Design review of a minibinder against an alphaproteobacterial acylphosphatase

The target was an acylphosphatase from Alphaproteobacteria, a small enzyme of a family that hydrolyzes acyl phosphates.

Target sequence: MFKINIYGKVQGVSYRAWFKKTAELMDIRGCVYNNDDGSVEALVNCNKEELIKLIGLCHQGSKLSEVNRVEYYLLSDIPLIKNQKGFIIKY

Its site comprised a helix face running from Lys48 to His59, the neighboring strand from Glu66 to Leu74, and Phe2. The binder was an 88-residue, mostly helical miniprotein that laid a short strand against the target's strand.

Starting design: GLSEEERREARRAKQRRVTVPKNIKSFEVFKKAYLGEISLADFAKEVSKASKEDLEFLARLALFFMDPESPKALEAYRAVRKAKKKLQ

Predicted complex (target, then binder):
């Protein structure tokens, strides 16, 4: 399970909707939400092959977004999404 | 398999964040090698052209994706280490 942080012009530009659609197409479970610092954060339950593909796509993003950097790391103990069906936007 | 030092470095790297910069060329080269879309020989050619900063990024990236049961990231890491030695 992984956390992804996306920085840039990524709030107010349909980035979360794009991320949800992309994750659903890849059959990845998890959630995505806006952080108070202007970044977008996602929690994803996927393998490393799925992760590296998703990170590559995060730099494309939604049509109006401008991604400056993407950060990611392993999460060892976050049960919040283990029973979740599909991929959701958290508000 | 992995050496003991390689195992320690991989464990440390997995506990740290990895940043992909806006210029994602190095990330894409590693991604293609990891997914088998390019050969390790082609990866090594691209790595031999990389700057010191890109080699440091590629090393952290390979360590993050390193799996004892998958040789792809290990072989990429070793190619990056070889290229880093040539710059010293």
């Amino acid at each position: 399970m992984f956390k992804i942080n996306i920085y840039g012009k990524v709030q107010g530009v349909s980035y979360r909707a794009w991320f949800k659609k992309t994750a659903e197409l890849m059959d990845i479970r998890g959630c995505v939400y806006n952080n108070d610092d202007g970044s977008v954060e996602a929690l994803v339950n996927c393998n490393k092959e799925e992760l590296i593909k998703l990170i590559g796509l995060c730099h494309q993003g939604s049509k109006l977004s401008e991604v400056n950097r993407v950060e990611y790391y392993l999460l060892s103990d976050i049960p919040l999404i283990k029973n979740q069906k599909g991929f959701i936007i958290k508000y | 398999g992995l050496s003991e030092e390689e195992r320690r470095e991989a464990r440390r790297a997995k506990q740290r964040r990895v940043t992909v910069p806006k210029n994602i060329k190095s990330f894409e080269v590693f991604k293609k090698a990891y997914l088998g879309e390019i050969s390790l020989a082609d990866f090594a050619k691209e790595v031999s052209k990389a700057s010191k900063e890109d080699l440091e990024f590629l090393a952290r990236l390979a360590l993050f994706f390193m799996d004892p049961e998958s040789p792809k990231a290990l072989e990429a890491y070793r190619a990056v280490r070889k290229a880093k030695k040539k710059l010293q």

All structures and binding outcomes here were computed, and none has been measured. Each trial was built on and compared with the best design so far, called the reference. Substitutions always refer to the binder.

Trial 1 made T19V in the binder's strand, where threonine packed against target Arg69 and Glu71 and hydrogen-bonded to the latter. The variant's predicted interaction matched that of the reference, which was retained. Valine kept the packing without the hydrogen bond, and binder Asp67 gained a salt bridge to target Lys48. Threonine's branched shape may have mattered more than its hydroxyl.

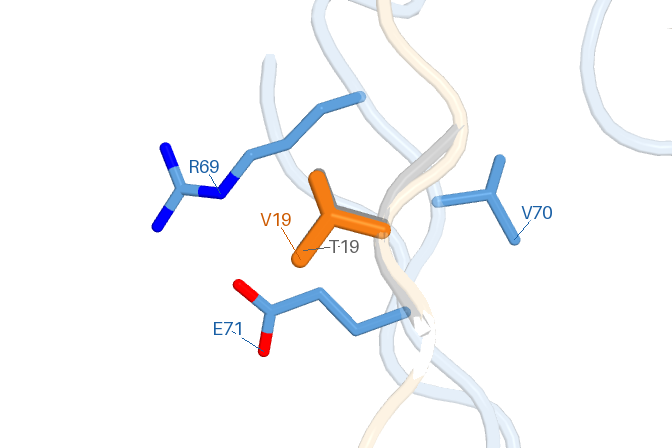
T19V beside target Arg69, Val70 and Glu71, with the old side chain gray, the new one orange and target residues blue. Throughout, dashed lines are the polar contacts of just the one model drawn; the text follows the consensus of the predictions, so the two can differ.

Trial 2 made R17K in the loop before that strand. Arginine lay against target Glu71 and Tyr73, forming a salt bridge with the glutamate. Predicted binding was essentially unaffected, and the reference stayed. Lysine reproduced these contacts, suggesting that either long, positive side chain could serve.

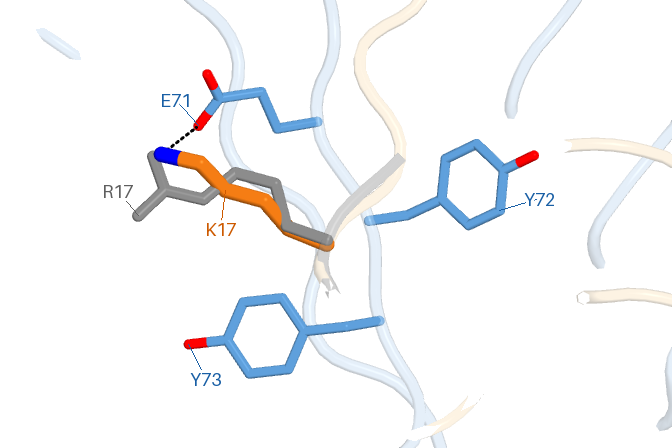
R17K with target Glu71, Tyr72 and Tyr73.

Trial 3 made F30W in the binder's second helix, where phenylalanine rested on target Ile52. The change seemed to hurt modelled binding and was dropped. Tryptophan still touched Ile52, so the contacts did not explain the loss, though the larger ring may have fitted less comfortably.

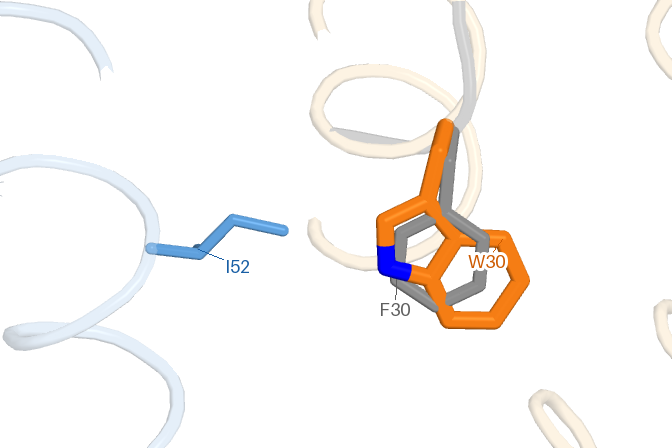
F30W with target Ile52.

Trial 4 combined K14M, F27Q, E28K and K31Y. Lys14, in the first helix, sat near the like-charged target Lys48. In the second helix, Phe27 covered target Ile52, Ile55 and Gly56, Glu28 grazed Gly56, and Lys31 leaned on Ile52. Together they brought a decline in predicted binding and were discarded. Met14 reached target Leu74, and Tyr31 kept Ile52 while hydrogen-bonding to target Tyr72. However, Gln27 only brushed target His59, and Lys28 had no lasting contact. Losing the aromatic ring at 27 was a plausible cause, although it was not isolated.

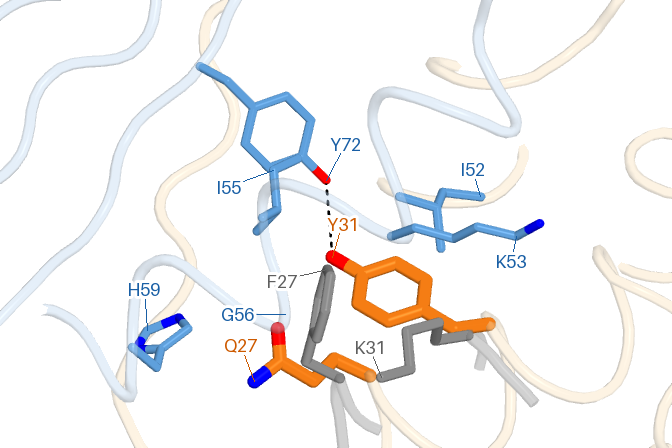
F27Q and K31Y with target Ile52, Lys53, Ile55, Gly56, His59 and Tyr72.

Trial 5 made F27R alone, replacing the ring that lay over target Ile52, Ile55 and Gly56. Predicted affinity declined sharply, and the variant was set aside. Arginine left that patch for target His59, which binder Ile24 no longer touched. Two isoleucines and a glycine offer a greasy surface that probably suits a flat ring far better than a flexible, charged chain.

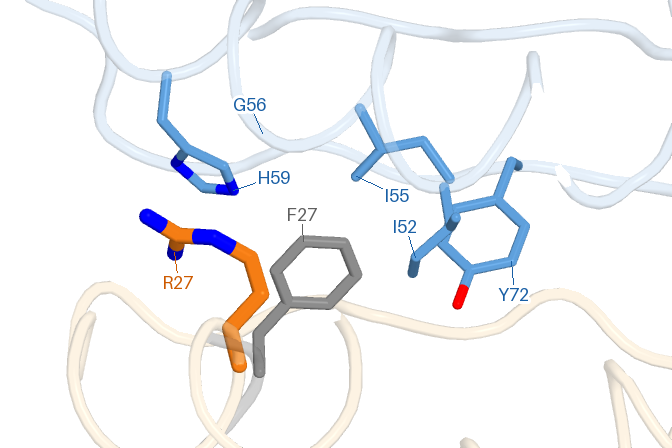
F27R with target Ile52, Ile55, Gly56, His59 and Tyr72.

Trial 6 combined R17A, L61K, F64L and F65Y. Arg17 supplied the salt bridge to target Glu71. In the fourth helix, Leu61 grazed target Tyr72, Phe64 packed against Phe2, Tyr72 and Tyr73, and Phe65 against Lys48, Leu51, Ile52 and Tyr72. In silico, affinity fell far below the reference's, and none was kept. The model could not place this binder reliably, so its contacts were unknown. Removing a salt bridge while disturbing the hydrophobic packing may have been too much at once.

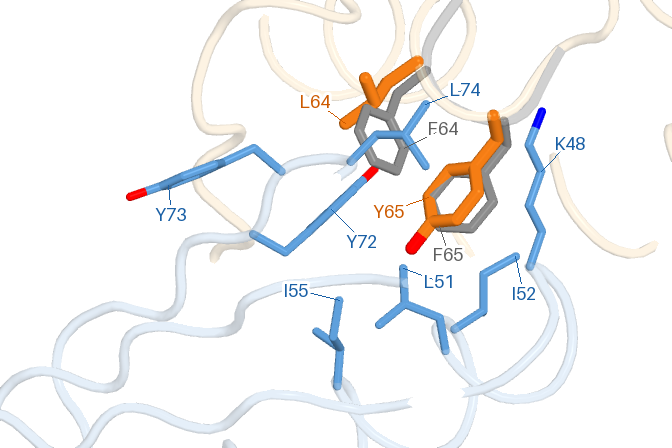
F65Y and F64L with target Lys48, Leu51, Ile52, Ile55, Tyr72, Tyr73 and Leu74.

Trial 7 made K14E, reversing the charge that sat close to target Lys48. Carrying it, the binder was predicted to interact about as strongly as the reference, which stood. Glutamate formed a salt bridge with Lys48 and packed against target Leu74, but binder Tyr34 lost contact with Lys48. The gain and loss may have cancelled, or the exposed ion pair may have been worth little.

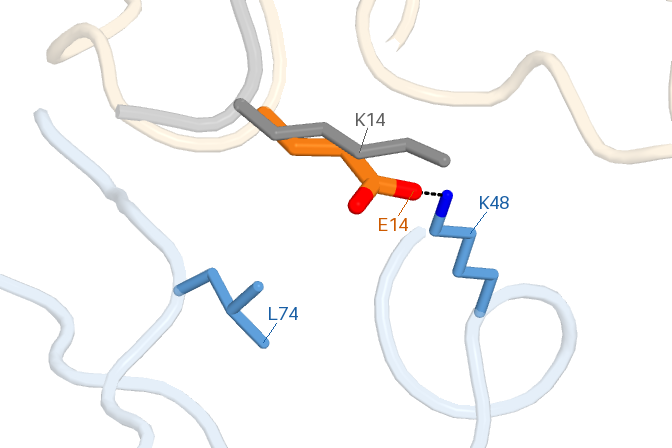
K14E with target Lys48 and Leu74.

Trial 8 made K14Q, putting a neutral amide in place of the same lysine near target Lys48. The result was improved predicted binding, and this became the reference. Glutamine only skimmed Lys48 and Leu74 on the target. Relief of charge repulsion may have contributed, but glutamate had also relieved it without a gain, so the position seemed to prefer an uncharged residue.

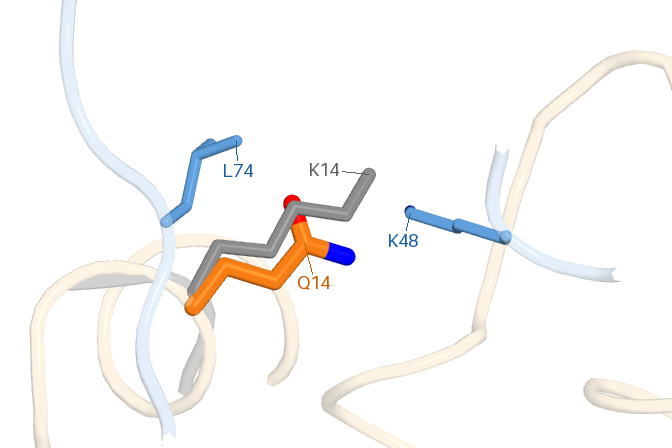
K14Q with target Lys48 and Leu74.

Trial 9 combined V18A, I24V, F27G and K31M. Val18 paired backbones with target Tyr72 and packed against it, loop residue Ile24 touched target His59, Phe27 covered the helix patch, and Lys31 touched target Ile52. The set seemed to hurt modelled binding badly and was rejected. Ala18 kept its contacts, Val24 shifted to target Gly56, and Met31 added target Glu49, but Gly27 made no stable contact. Binder Val20 and Lys22 rearranged around His59, while the hydrogen bonds from Thr19 to target Glu71 and from Lys22 to target Asn68 vanished. Glycine could have both emptied the patch and loosened the helix, though no substitution could be blamed alone.

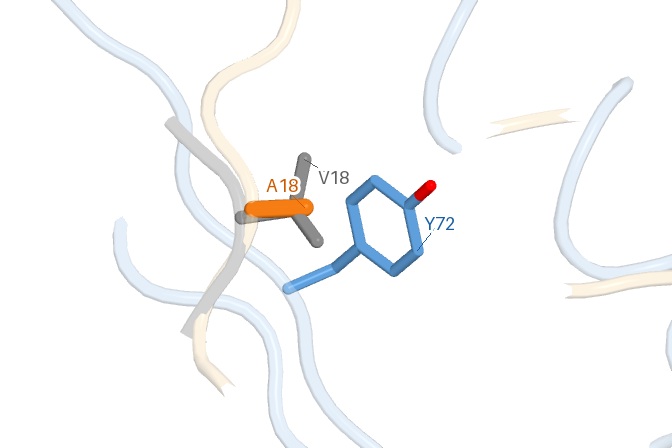
V18A with target Tyr72.

Trial 10 combined Q14V, T19W, F27W and M66Y. Gln14 skimmed target Lys48 and Leu74, Thr19 contacted Arg69 and Glu71, Phe27 covered Ile52, Ile55 and Gly56, and the backbone of loop residue Met66 bonded to Lys48. Introducing them gave a steep decline in predicted binding, so the reference stayed. Val14 paired backbones with Leu74 and Tyr66 kept the backbone bond, but Trp19 retained only Arg69, and Trp27 traded Gly56 for target Tyr72. Binder Val20 stopped packing against Tyr72, and Lys22 left target Asn68. The bulky rings may have pried the strand pairing partly open.

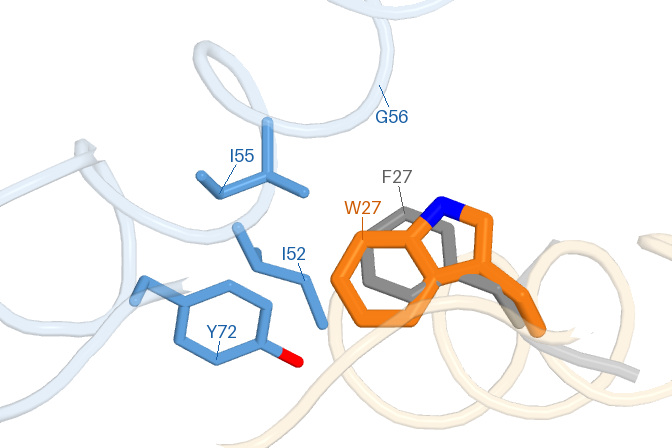
F27W with target Ile52, Ile55, Gly56 and Tyr72.

Trial 11 made T19K, replacing the threonine that contacted target Arg69 and Glu71. Computed affinity declined, and lysine was not kept. It packed only against Glu71 and formed no salt bridge. Lysine lacks the beta-branching that favors strands, and its charge may have been unwelcome near Arg69.

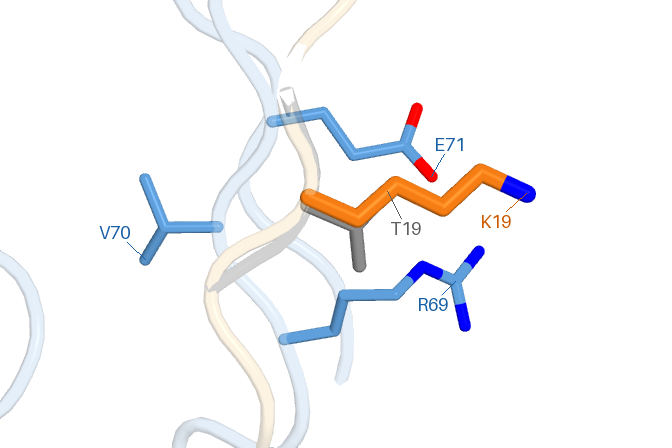
T19K with target Arg69, Val70 and Glu71.

Trial 12 made Q14M, where glutamine lightly touched target Lys48 and Leu74. In silico, affinity was on par with the reference, so glutamine remained. Methionine packed against both residues, yet the closer contact brought no clear benefit. This fitted the idea that neutrality mattered more here than packing.

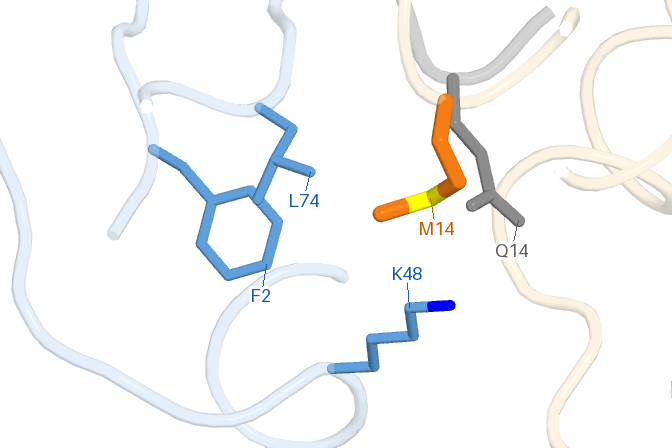
Q14M with target Phe2, Lys48 and Leu74.

Trial 13 made E28L in the second helix, where glutamate just reached target Gly56. The variant was predicted to interact more strongly than the reference and replaced it. Leucine had no persistent target contact, so the interface did not explain the gain. It may have steadied the helix carrying Phe27.

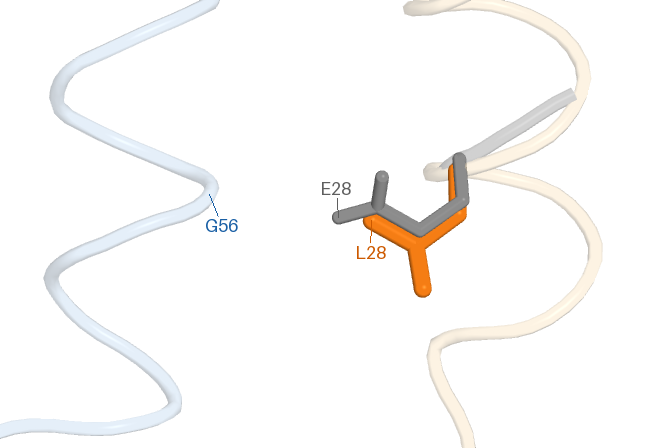
E28L with target Gly56.

Trial 14 made V18I, at the strand position that paired backbones with target Tyr72 and packed against it. Predicted binding was about the same, and valine stayed. Isoleucine preserved both interactions, although binder Phe27 lost touch with target Gly56. Backbone hydrogen bonds would be expected to tolerate a swap between such similar side chains.

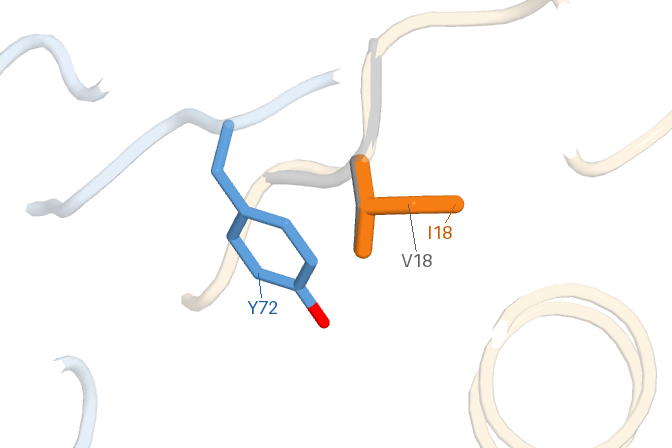
V18I with target Tyr72.

Trial 15 made T19H, again replacing the threonine beside target Arg69 and Glu71. The change seemed to hurt computed binding and was dropped. Histidine packed against and hydrogen-bonded to Glu71 but left Arg69. Since valine had held level without that bond, a compact, beta-branched shape appeared to be the more important feature.

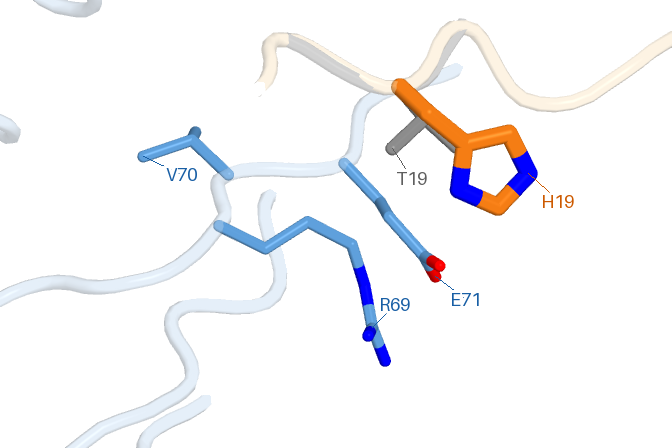
T19H with target Arg69, Val70 and Glu71.

Trial 16 combined R17K, V18I, F43Y and F65Q. Arg17 engaged target Glu71 and Tyr73, Val18 paired with Tyr72, Phe43 in the third helix had no regular target contact, and Phe65 packed against Lys48, Leu51, Ile52 and Tyr72. Together they gave an improvement in predicted binding, and all were carried forward. Lys17 and Ile18 kept their predecessors' contacts, and Tyr43 stayed off the interface. Gln65 retained Ile52 and hydrogen-bonded to the backbone of Lys48. Binder Gln14 also gained a hydrogen bond to Lys48, while Thr19 lost its Arg69 packing and Glu71 hydrogen bond. R17K and V18I had each been neutral alone, making the new bonds to Lys48 a plausible explanation, but F65Q was never separated from the rest.

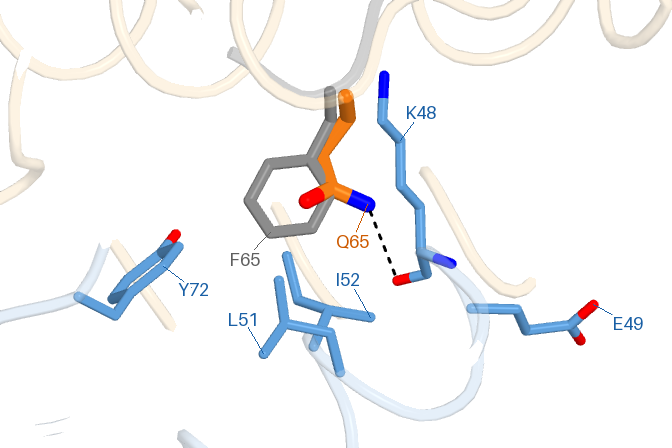
F65Q with target Lys48, Glu49, Leu51, Ile52 and Tyr72.

Trial 17 combined Q14E, K17R, I24F and L35H. Gln14 bonded to target Lys48, Lys17 formed the salt bridge with Glu71, Ile24 touched His59, and Leu35 in the second helix packed against Glu49, Ile52 and Lys53. Predicted affinity declined heavily, and the reference held. No dependable binding arrangement emerged. Arginine at 17 had been tolerated earlier, so suspicion fell on the added bulk at 24, the polar residue at 35 and the charge at 14, without distinguishing among them.

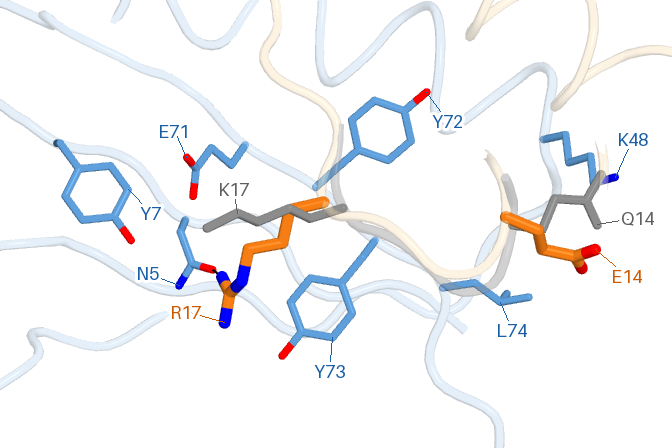
K17R and Q14E with target Asn5, Tyr7, Lys48, Glu71, Tyr72, Tyr73 and Leu74.

Trial 18 combined K31A, D42E, Q65M and K82E. Lys31 touched target Ile52, as did Gln65, which also bonded to the backbone of target Lys48. Asp42 and Lys82, in the third and fifth helices, lay off the interface. In silico, affinity dropped far below the reference's, and the set was discarded. Ala31 still touched Ile52, and neither glutamate engaged the target. Met65 packed against Lys48 and Ile52 without the hydrogen bond, and binder Gln14 lost its bond too, although Thr19 regained target Arg69. This was consistent with the polar contacts at Lys48 being useful, but did not isolate them.

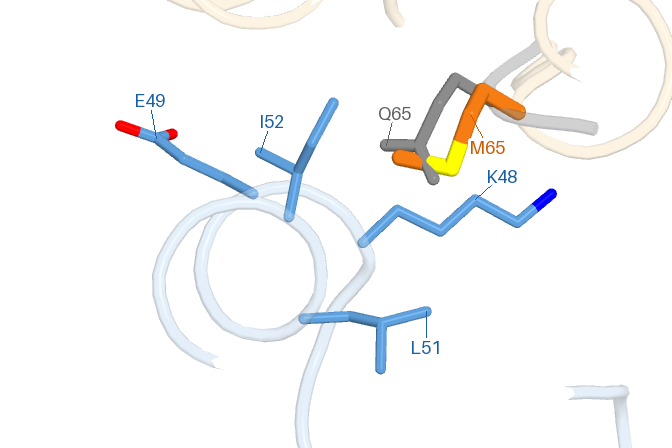
Q65M with target Lys48, Glu49, Leu51 and Ile52.

The best design came from trial 16 and carried K14Q, R17K, V18I, E28L, F43Y and F65Q. It was predicted to bind far better than the start, with a confidently modelled interface.

Final design: GLSEEERREARRAQQRKITVPKNIKSFLVFKKAYLGEISLADYAKEVSKASKEDLEFLARLALFQMDPESPKALEAYRAVRKAKKKLQ

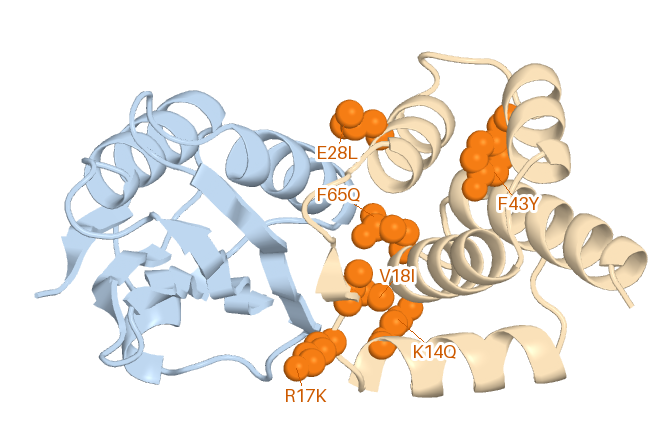
The final complex, with the target pale blue, the binder pale orange and side chains that differ from the start as orange spheres.

Overall, the predictions favored a binder that paired with the target's strand and covered the adjacent helix. Backbone bonds from binder positions 18, 20 and 22 met target Tyr72, Val70 and Asn68. Along this stretch, the models favored lysine or arginine at 17 for target Glu71, valine or isoleucine at 18, and threonine or valine at 19. On the target helix, Ile52 was the hub, surrounded by binder Phe27, Phe30, Lys31, Tyr34 and Leu35, with phenylalanine preferred at 27 and 30. Binder Ile24 covered target His59, and Phe64 covered target Phe2, Tyr72 and Tyr73. Near target Lys48, the predictions favored an uncharged residue at 14 and, less certainly, glutamine at 65. Leucine at 28 was favored despite making no steady contact. The changes to avoid were arginine at 27, tryptophan at 30, and lysine or histidine at 19. Every combination that replaced Phe27 was also predicted to bind worse.